This design target is a copper metallochaperone from Alphaproteobacteria, and the chain shown may be only one domain of it. Proteins of this class bind copper and hand it on to other proteins.

Target sequence: MRTLIVSLALFAAACGAPEQVPAPAESAGPTVSVSEAWATPTPGGVAVSAGYLTIANSGAEADRLVGAATPRAGRVELHTMTMTDGIMEMRQIESIDVPAGGSAAFAPGGNHLMFIDVATPFAEGEDIPLTLTFEHAGDVQATLPVRAGGHSGH

The starting design is a 94-residue minibinder that mixes helices with a small β-sheet.

Starting binder sequence: SEENKKIFLKMMRDLLKAKSEEEAKKVVEKFKERIGMDPNSPVKVSIGPDEISFVAKNKKGETVYWSKDIIYAMLEELFKDKKEFDEEIAKAKQ

Co-folded model of the target and the binder:
């Protein structure tokens, strides 16, 4: 004779299925786009170049640029500019915020990409492939035309 | 501030006059602390057709890229007034 200590009453009802229907996967379509992109020629005697662009975020949530890479450089760093007590300081940073519905600009006098260990110098008229890595949008491709000195008007 | 405008206008004028990498390097060495460079870092200067680039270490030992265009852009931000800025740049070119 078997005991009715079977946990039958505890079994199914307590584990009941969640009422929630799985949300459809959100499309991974780009909420982030890149415009006004360009790179500097590699100066003689150094293995570095700079890059500039504008990032627009059309998404409802903020994003962050957390990395960049190109096969044309050993690494790409994010740099920022600040002024404190009459000293202009340029330094590496780990990430750049891109506000929801807003933008982040990389331009002379502001943020820029720093291409380091550039084995084959960037020459005017080349196009540099760039992968930007965002925290939420993932990888975004951009192309940076190399152009000689600029529209600073001189 | 007005003092900062004067200092970076002088740097820009001296960069505009520099005709060799040696001359441009002397300008950068003179203003090195104003642009946050490590005073002991060597400065590599390159002159292109329309650009002067300078590469050095900052005080954290990170490699940083500077140029005449960057100094120009920083000056423009200091002025806020486009007309005033254009007038001062025109004077600096004389």
């Amino acid at each position: 004779m078997r005991t009715l200590i079977v946990s039958l009453a505890l079994f199914a009802a307590a584990c009941g299925a969640p009422e929630q229907v799985p949300a459809p996967a959100e499309s991974a379509g780009p909420t982030v786009s890149v415009s006004e992109a360009w790179a500097t020629p590699t100066p003689g005697g150094v293995a570095v170049s700079a890059g500039y662009l504008t990032i627009a975020n059309s998404g409802a949530e903020a994003d962050r640029l957390v990395g960049a890479a190109t096969p044309r450089a050993g690494r790409v760093e994010l740099h920022t500019m600040t002024m404190t007590d009459g000293i202009m300081e340029m330094r590496q940073i780990e990430s750049i915020d891109v506000p929801a519905g807003g933008s982040a600009a990389f331009a002379p006098g502001g943020n820029h990409l720093m291409f380091i260990d550039v084995a084959t110098p960037f020459a005017e008229g080349e196009d540099i492939p760039l992968t930007l890595t965002f925290e939420h949008a993932g990888d975004v491709q951009a192309t940076l035309p190399v152009r000689a000195g600029g529209h600073s008007g001189h | 501030s007005e003092e900062n405008k004067k200092i970076f206008l002088k740097m820009m004028r001296d960069l505009l006059k520099a005709k060799s990498e040696e001359e441009a390097k002397k300008v950068v060495e003179k203003f090195k602390e104003r642009i946050g460079m490590d005073p002991n870092s060597p400065v590599k200067v390159s002159i292109g057709p329309d650009e002067i680039s300078f590469v050095a270490k900052n005080k954290k030992g990170e490699t940083v890229y500077w140029s005449k265009d960057i100094i120009y852009a920083m000056l423009e931000e200091l002025f806020k007034d486009k007309k005033e800025f254009d007038e001062e740049i025109a004077k600096a070119k004389q």

The binder's sheet and third helix cover most of the site. V55 and K44 pack on V46 of the target, Y65 reaches target T40, A50 and M114, and W66 lies against target M81, M88 and M90. On helix 1, F8 also packs on M88. Polar contacts frame this greasy center: binder N58 hydrogen-bonds to the backbone of target M90, E62 to that of Q92, and D69 to that of G150, in the target's glycine-rich tail.

Both the complexes and the binding outcomes described here are computer predictions, not laboratory measurements. Each candidate was made from the best design so far and replaced it only if predicted to bind better.

## V64N/E77K

V64, on strand 3 of the binder, packed on target M90. E77, on helix 3, had no steady contact. These substitutions brought in a polar amide and reversed a charge.

The V64N/E77K change seems to help predicted binding, so both substitutions were carried forward. In the model, N64 still packed on M90, while K77 gained a hydrogen bond to the backbone of target G109. That new bond may explain part of the gain, though the two changes were not tested apart.

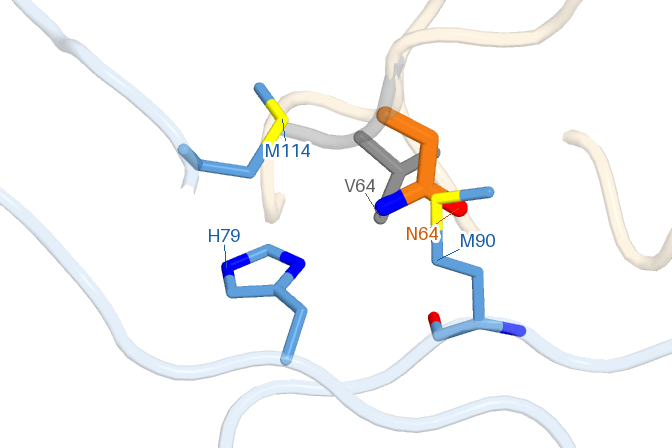
Binder V64N beside target H79, M90 and M114, with the old side chain in gray, the new one in orange and the target in blue. Only one of the repeated predictions is pictured each time, with dashes for its possible hydrogen bonds; the discussion ignores those that don't recur across predictions.

## F8R/N64H/Y72H

F8 now packed on target M83 and M88, and N64 on M90. Y72, on helix 3, packed on S152 and G153 in the target's tail and hydrogen-bonded to the backbone of S152.

In the presence of F8R/N64H/Y72H, predicted binding to the target appears greatly diminished. R8 found a hydrogen bond to the backbone of G86, and H64 stayed on M90, but H72 held nothing steadily. Losing the tyrosine's contacts may have contributed, but three changes at once leave the blame unassigned.

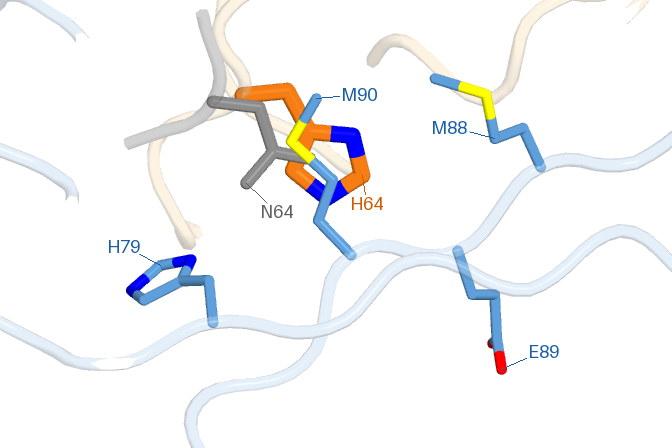
Binder N64H near target H79, M88, E89 and M90.

## D50M/K68H

D50 sits in a binder loop, where it only grazed target G149, G150 and H151. K68, at helix 3, had no steady contact.

So here's the deal with the D50M/K68H variant: it is predicted to bind the target about the same, and it was not adopted. M50 still only brushed the two glycines, and H68 remained without a steady partner. Contacts this light were probably contributing little to begin with.

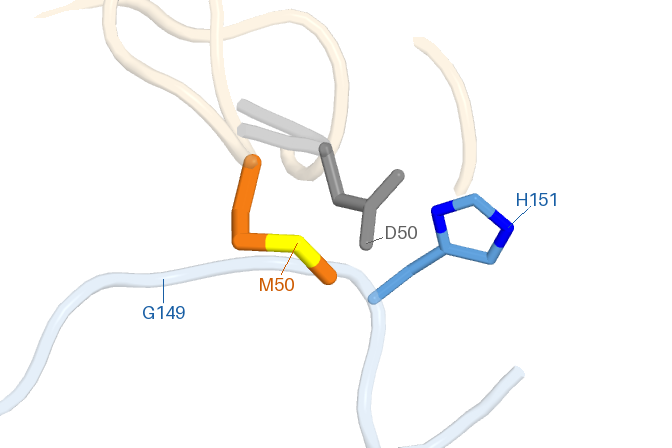
Binder D50M near target G149 and H151.

## V55Y/N58V

Both residues are on strand 2 of the binder. V55 packed on target V46 and V48, while N58 hydrogen-bonded to the backbone of M90.

The V55Y/N58V change seems to hurt predicted binding badly. Y55 kept both valines and added P43, yet V58 made no steady contact. Valine's side chain cannot hydrogen-bond, so the lost link to M90 is the likelier problem, although the bulkier tyrosine cannot be cleared.

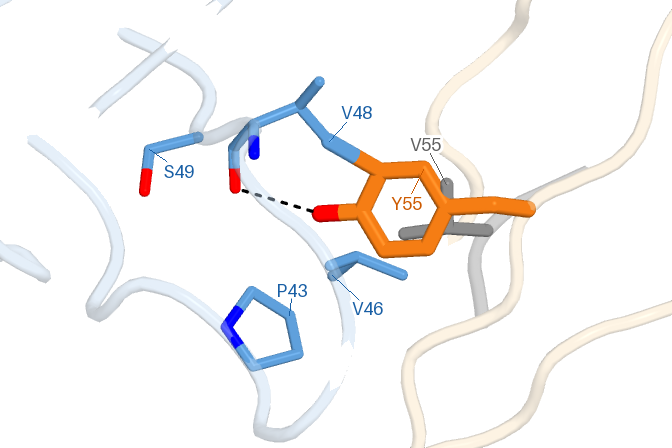
Binder V55Y beside target P43, V46, V48 and S49.

## T63L/N58M/L78F

Again N58 held the backbone of target M90. T63, on strand 3, packed on V48, and L78, on helix 3, packed on M83.

In the presence of T63L/N58M/L78F, predicted binding to the target appears greatly diminished. M58 merely grazed E89, L63 made only light contacts with H79, M114 and I116, and F78 had slipped to a faint touch on M88. Methionine is no substitute for asparagine's hydrogen bond, which probably mattered here, but all three positions lost ground together.

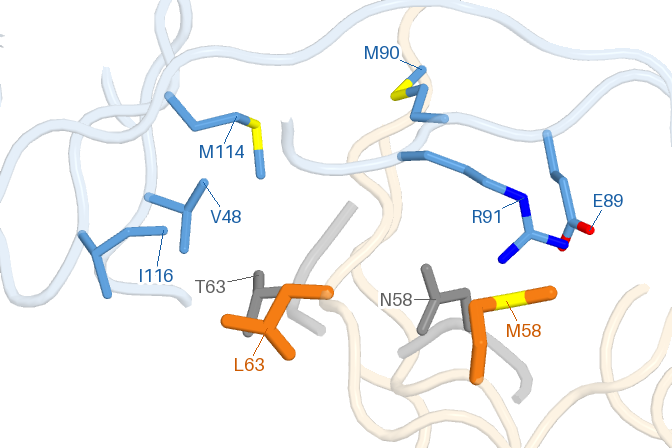
Binder T63L and N58M near target V48, E89, M90, R91, M114 and I116.

## L16N/R34F/N64V

L16, on helix 1, had no steady target contact. R34, on helix 2, paired with target M88 through its backbone; in the starting model its side chain also hydrogen-bonded to the backbone of G86. N64 packed on M90.

So here's the deal with the L16N/R34F/N64V variant: it is predicted to bind the target worse. The backbone pairing at 34 survived, and V64 still packed on M90. Phenylalanine lacks arginine's charge and hydrogen-bonding ability, which may count near G86. Restoring valine at 64 could also have played a part.

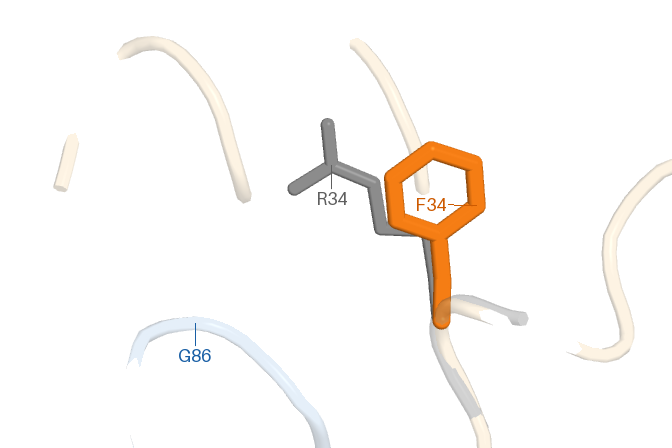
Binder R34F near target G86.

## I35Y/M74Y

I35, on helix 2, packed on target M88. M74, on helix 3, packed on M81, M83, M88 and G109.

The I35Y/M74Y change seems to hurt predicted binding. Y35 kept M88, but Y74 lost M81 and G109. Tyrosine is rigid and bulky beside flexible methionine, so it may fit this crowded spot less well. Which of the two did the damage is unknown.

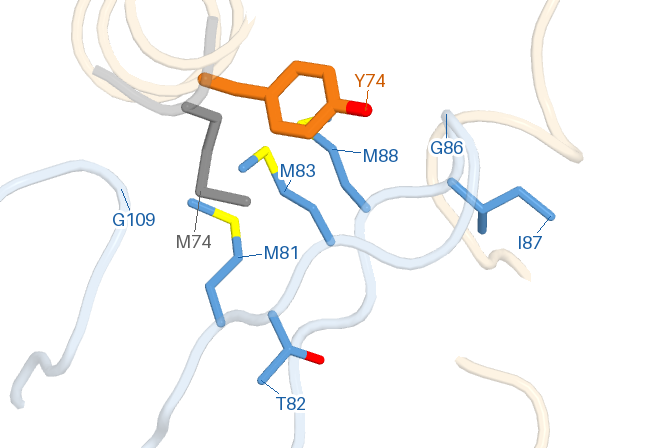
Binder M74Y among target M81, T82, M83, G86, I87, M88 and G109.

## F8L/N58D/K93A

F8 packed on target M83 and M88, and N58 held the backbone of M90. K93, on helix 4, hydrogen-bonded to the backbone of G153 in the target's tail.

In the presence of F8L/N58D/K93A, predicted binding to the target appears diminished. L8 only lightly touched the two methionines, while D58 and A93 had no steady contacts at all. Two lost hydrogen bonds offer a plausible reason, with the smaller side chain at 8 a further possibility.

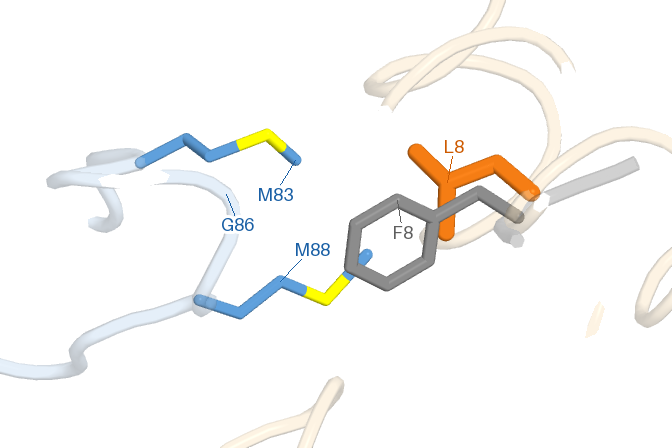
Binder F8L near target M83, G86 and M88.

## F8H/I35L

F8 and I35 both leaned on target M88, with F8 also reaching M83.

So here's the deal with the F8H/I35L variant: it is predicted to bind the target about the same, so the best design so far was kept. H8 held M88 and hydrogen-bonded to the backbone of G86, while L35 made only a light touch on M88. The new polar contact may have offset the lost packing.

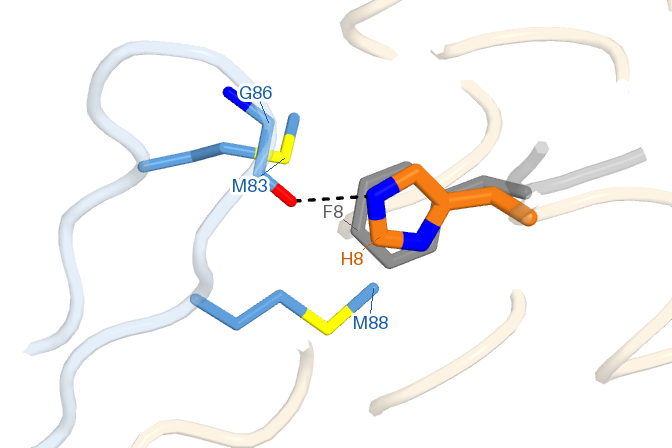
Binder F8H near target M83, G86 and M88.

## K68A/K77L/K93H

K68 had no steady contact. K77 hydrogen-bonded to the backbone of target G109, and K93 to that of G153.

The K68A/K77L/K93H change seems to hurt predicted binding badly. L77 barely met G109, and neither A68 nor H93 had a steady contact. Binder W66 also lost its packing on M81 and M88. Leucine cannot replace lysine's hydrogen bond, a likely part of the loss, but the three lysines were not separated.

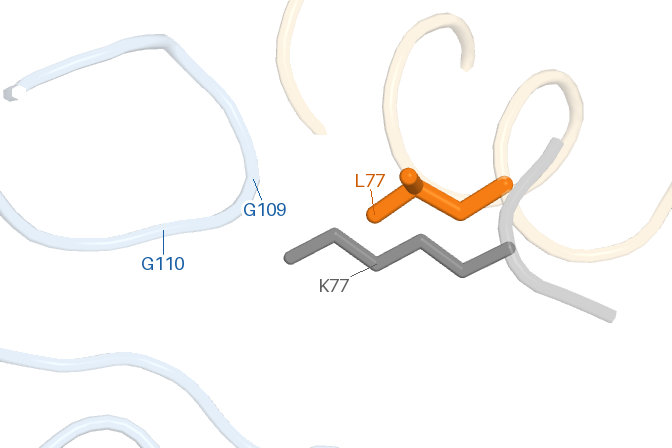
Binder K77L near target G109 and G110.

## L16V/N58Q

L16 was still without a steady target contact, and N58 still bonded to the backbone of M90. Glutamine carries the same amide as asparagine on a longer side chain.

In the presence of L16V/N58Q, predicted binding to the target appears diminished. Q58 only skimmed M88, E89 and M90, and V16 touched nothing steadily. A new salt bridge between binder K60 and target E89 did not make up the difference. The extra length probably cost the hydrogen bond.

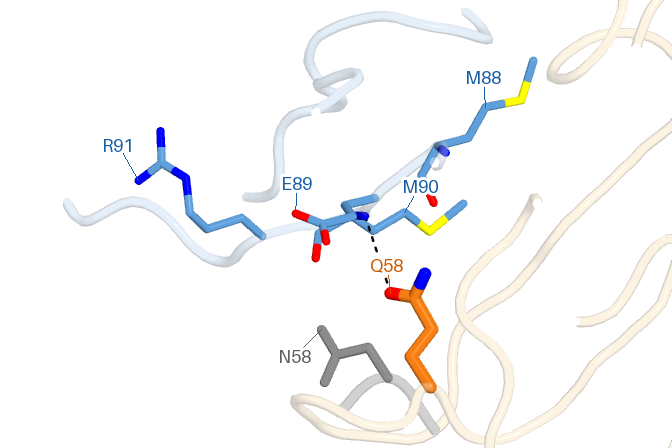
Binder N58Q near target M88, E89, M90 and R91.

## V55T/I71M/L78F

V55 packed on target V46 and V48, and L78 on M83. I71, on helix 3, lightly touched M88.

So here's the deal with the V55T/I71M/L78F variant: it is predicted to bind the target worse. T55 kept V46 but lost V48, M71 had no steady contact, and F78 still packed on M83. Threonine is more polar than valine, which may suit this greasy spot less, but the other two changes may matter as well.

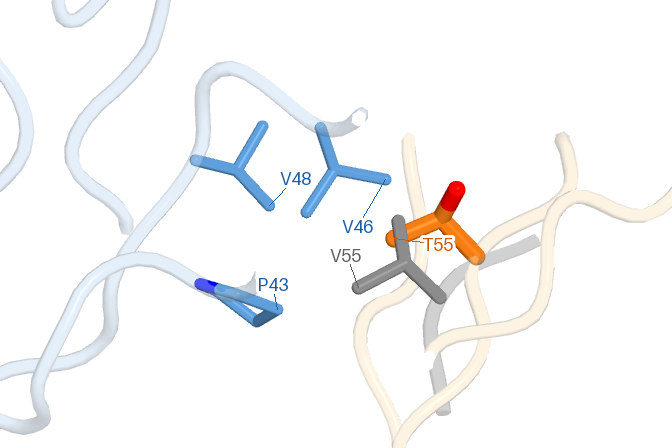
Binder V55T beside target P43, V46 and V48.

## R34H/L78F

R34 paired with target M88 through its backbone, and L78 packed on M83.

The R34H/L78F change seems to hurt predicted binding. Both of those contacts survived, so they don't explain the result. Binder I35 lost its packing on M88 and Y72 its packing on S152. Histidine's shorter reach and weaker charge may be a poorer match near G86.

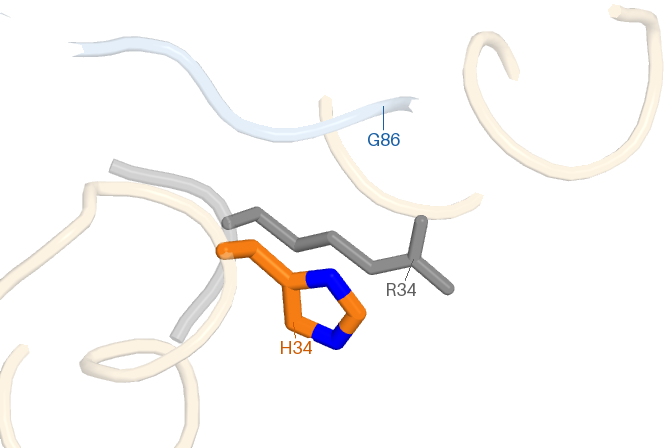
Binder R34H near target G86.

## E33W/E51D

E33, on helix 2, barely met target I87. E51, on strand 2, hydrogen-bonded to the backbone of G149.

In the presence of E33W/E51D, predicted binding to the target appears unaffected, and neither substitution was adopted. W33 made no more of I87 than glutamate had. D51 packed on G149 without the hydrogen bond. Aspartate is one carbon shorter, which may explain that swap of contacts.

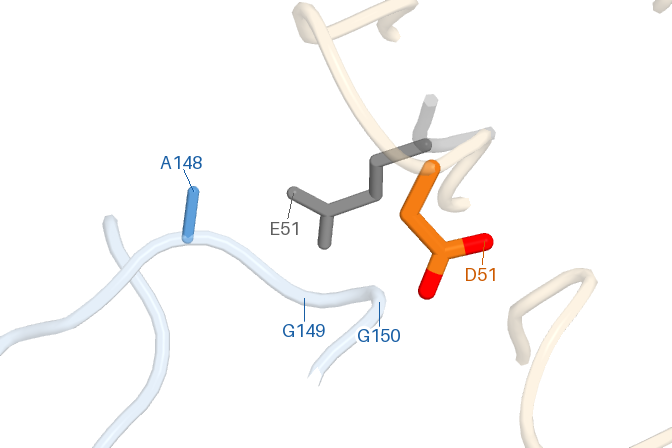
Binder E51D near target A148, G149 and G150.

## F8L/D50N/M74N

F8 packed on target M83 and M88, and M74 on M81, M83, M88 and G109. D50 only grazed G149, G150 and H151.

So here's the deal with the F8L/D50N/M74N variant: it is predicted to bind the target better, and all three substitutions were carried forward. L8 made only light contacts, N50 still skimmed the glycines, and N74 kept M81 and M88. Meanwhile, binder N4 gained hydrogen bonds to D85 and packed on G86. Those polar contacts may outweigh the lost packing, but no single change can take the credit.

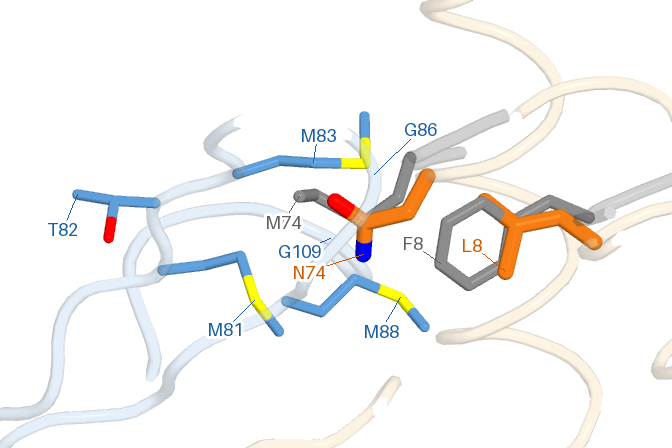
Binder M74N and F8L near target M81, T82, M83, G86, M88 and G109.

## The final design

That last candidate is the overall best, predicted to bind better than the starting design. It carries F8L, D50N, V64N, M74N and E77K.

Final binder sequence: SEENKKILLKMMRDLLKAKSEEEAKKVVEKFKERIGMDPNSPVKVSIGPNEISFVAKNKKGETNYWSKDIIYANLEKLFKDKKEFDEEIAKAKQ

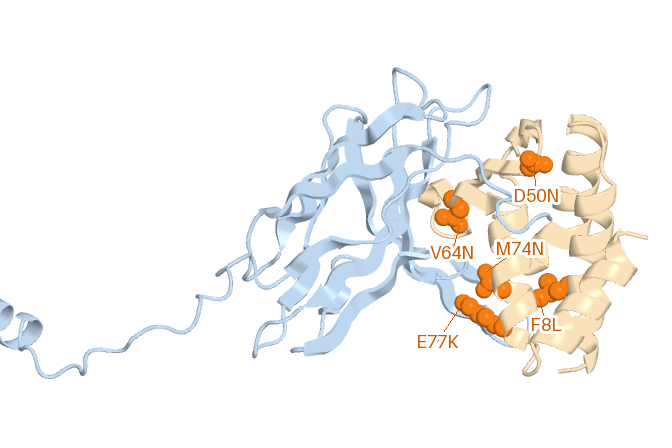
The whole final complex, with the target in pale blue, the binder in pale orange and the side chains that differ from the start as orange spheres.

## What this target wants from a binder

The predictions favor a greasy center with well-placed polar contacts around it. W66 and Y65 supply aromatic packing on the target's methionines and neighboring residues, and neither was ever substituted. At 55, valine suits target V46 and V48; tyrosine and threonine both appeared in weaker candidates, always with other changes.

The most consistent lesson is N58. Valine, methionine, aspartate and glutamine all lost its hydrogen bond to M90's backbone, and every candidate carrying one was predicted to be worse. Keep asparagine there. Lysine at 77, for G109, and arginine at 34, near G86, are also favored, as is lysine at 93 for the target's tail, though none was tested alone.

Asparagine at 64 and 74 appeared in improved candidates, so polar side chains can be tolerated beside the methionines. Position 8 is more forgiving: leucine featured in both a weaker and a stronger candidate, and histidine in a neutral one. Avoid tyrosine at 74 and phenylalanine at 78, with the caution that each was tested only in combination.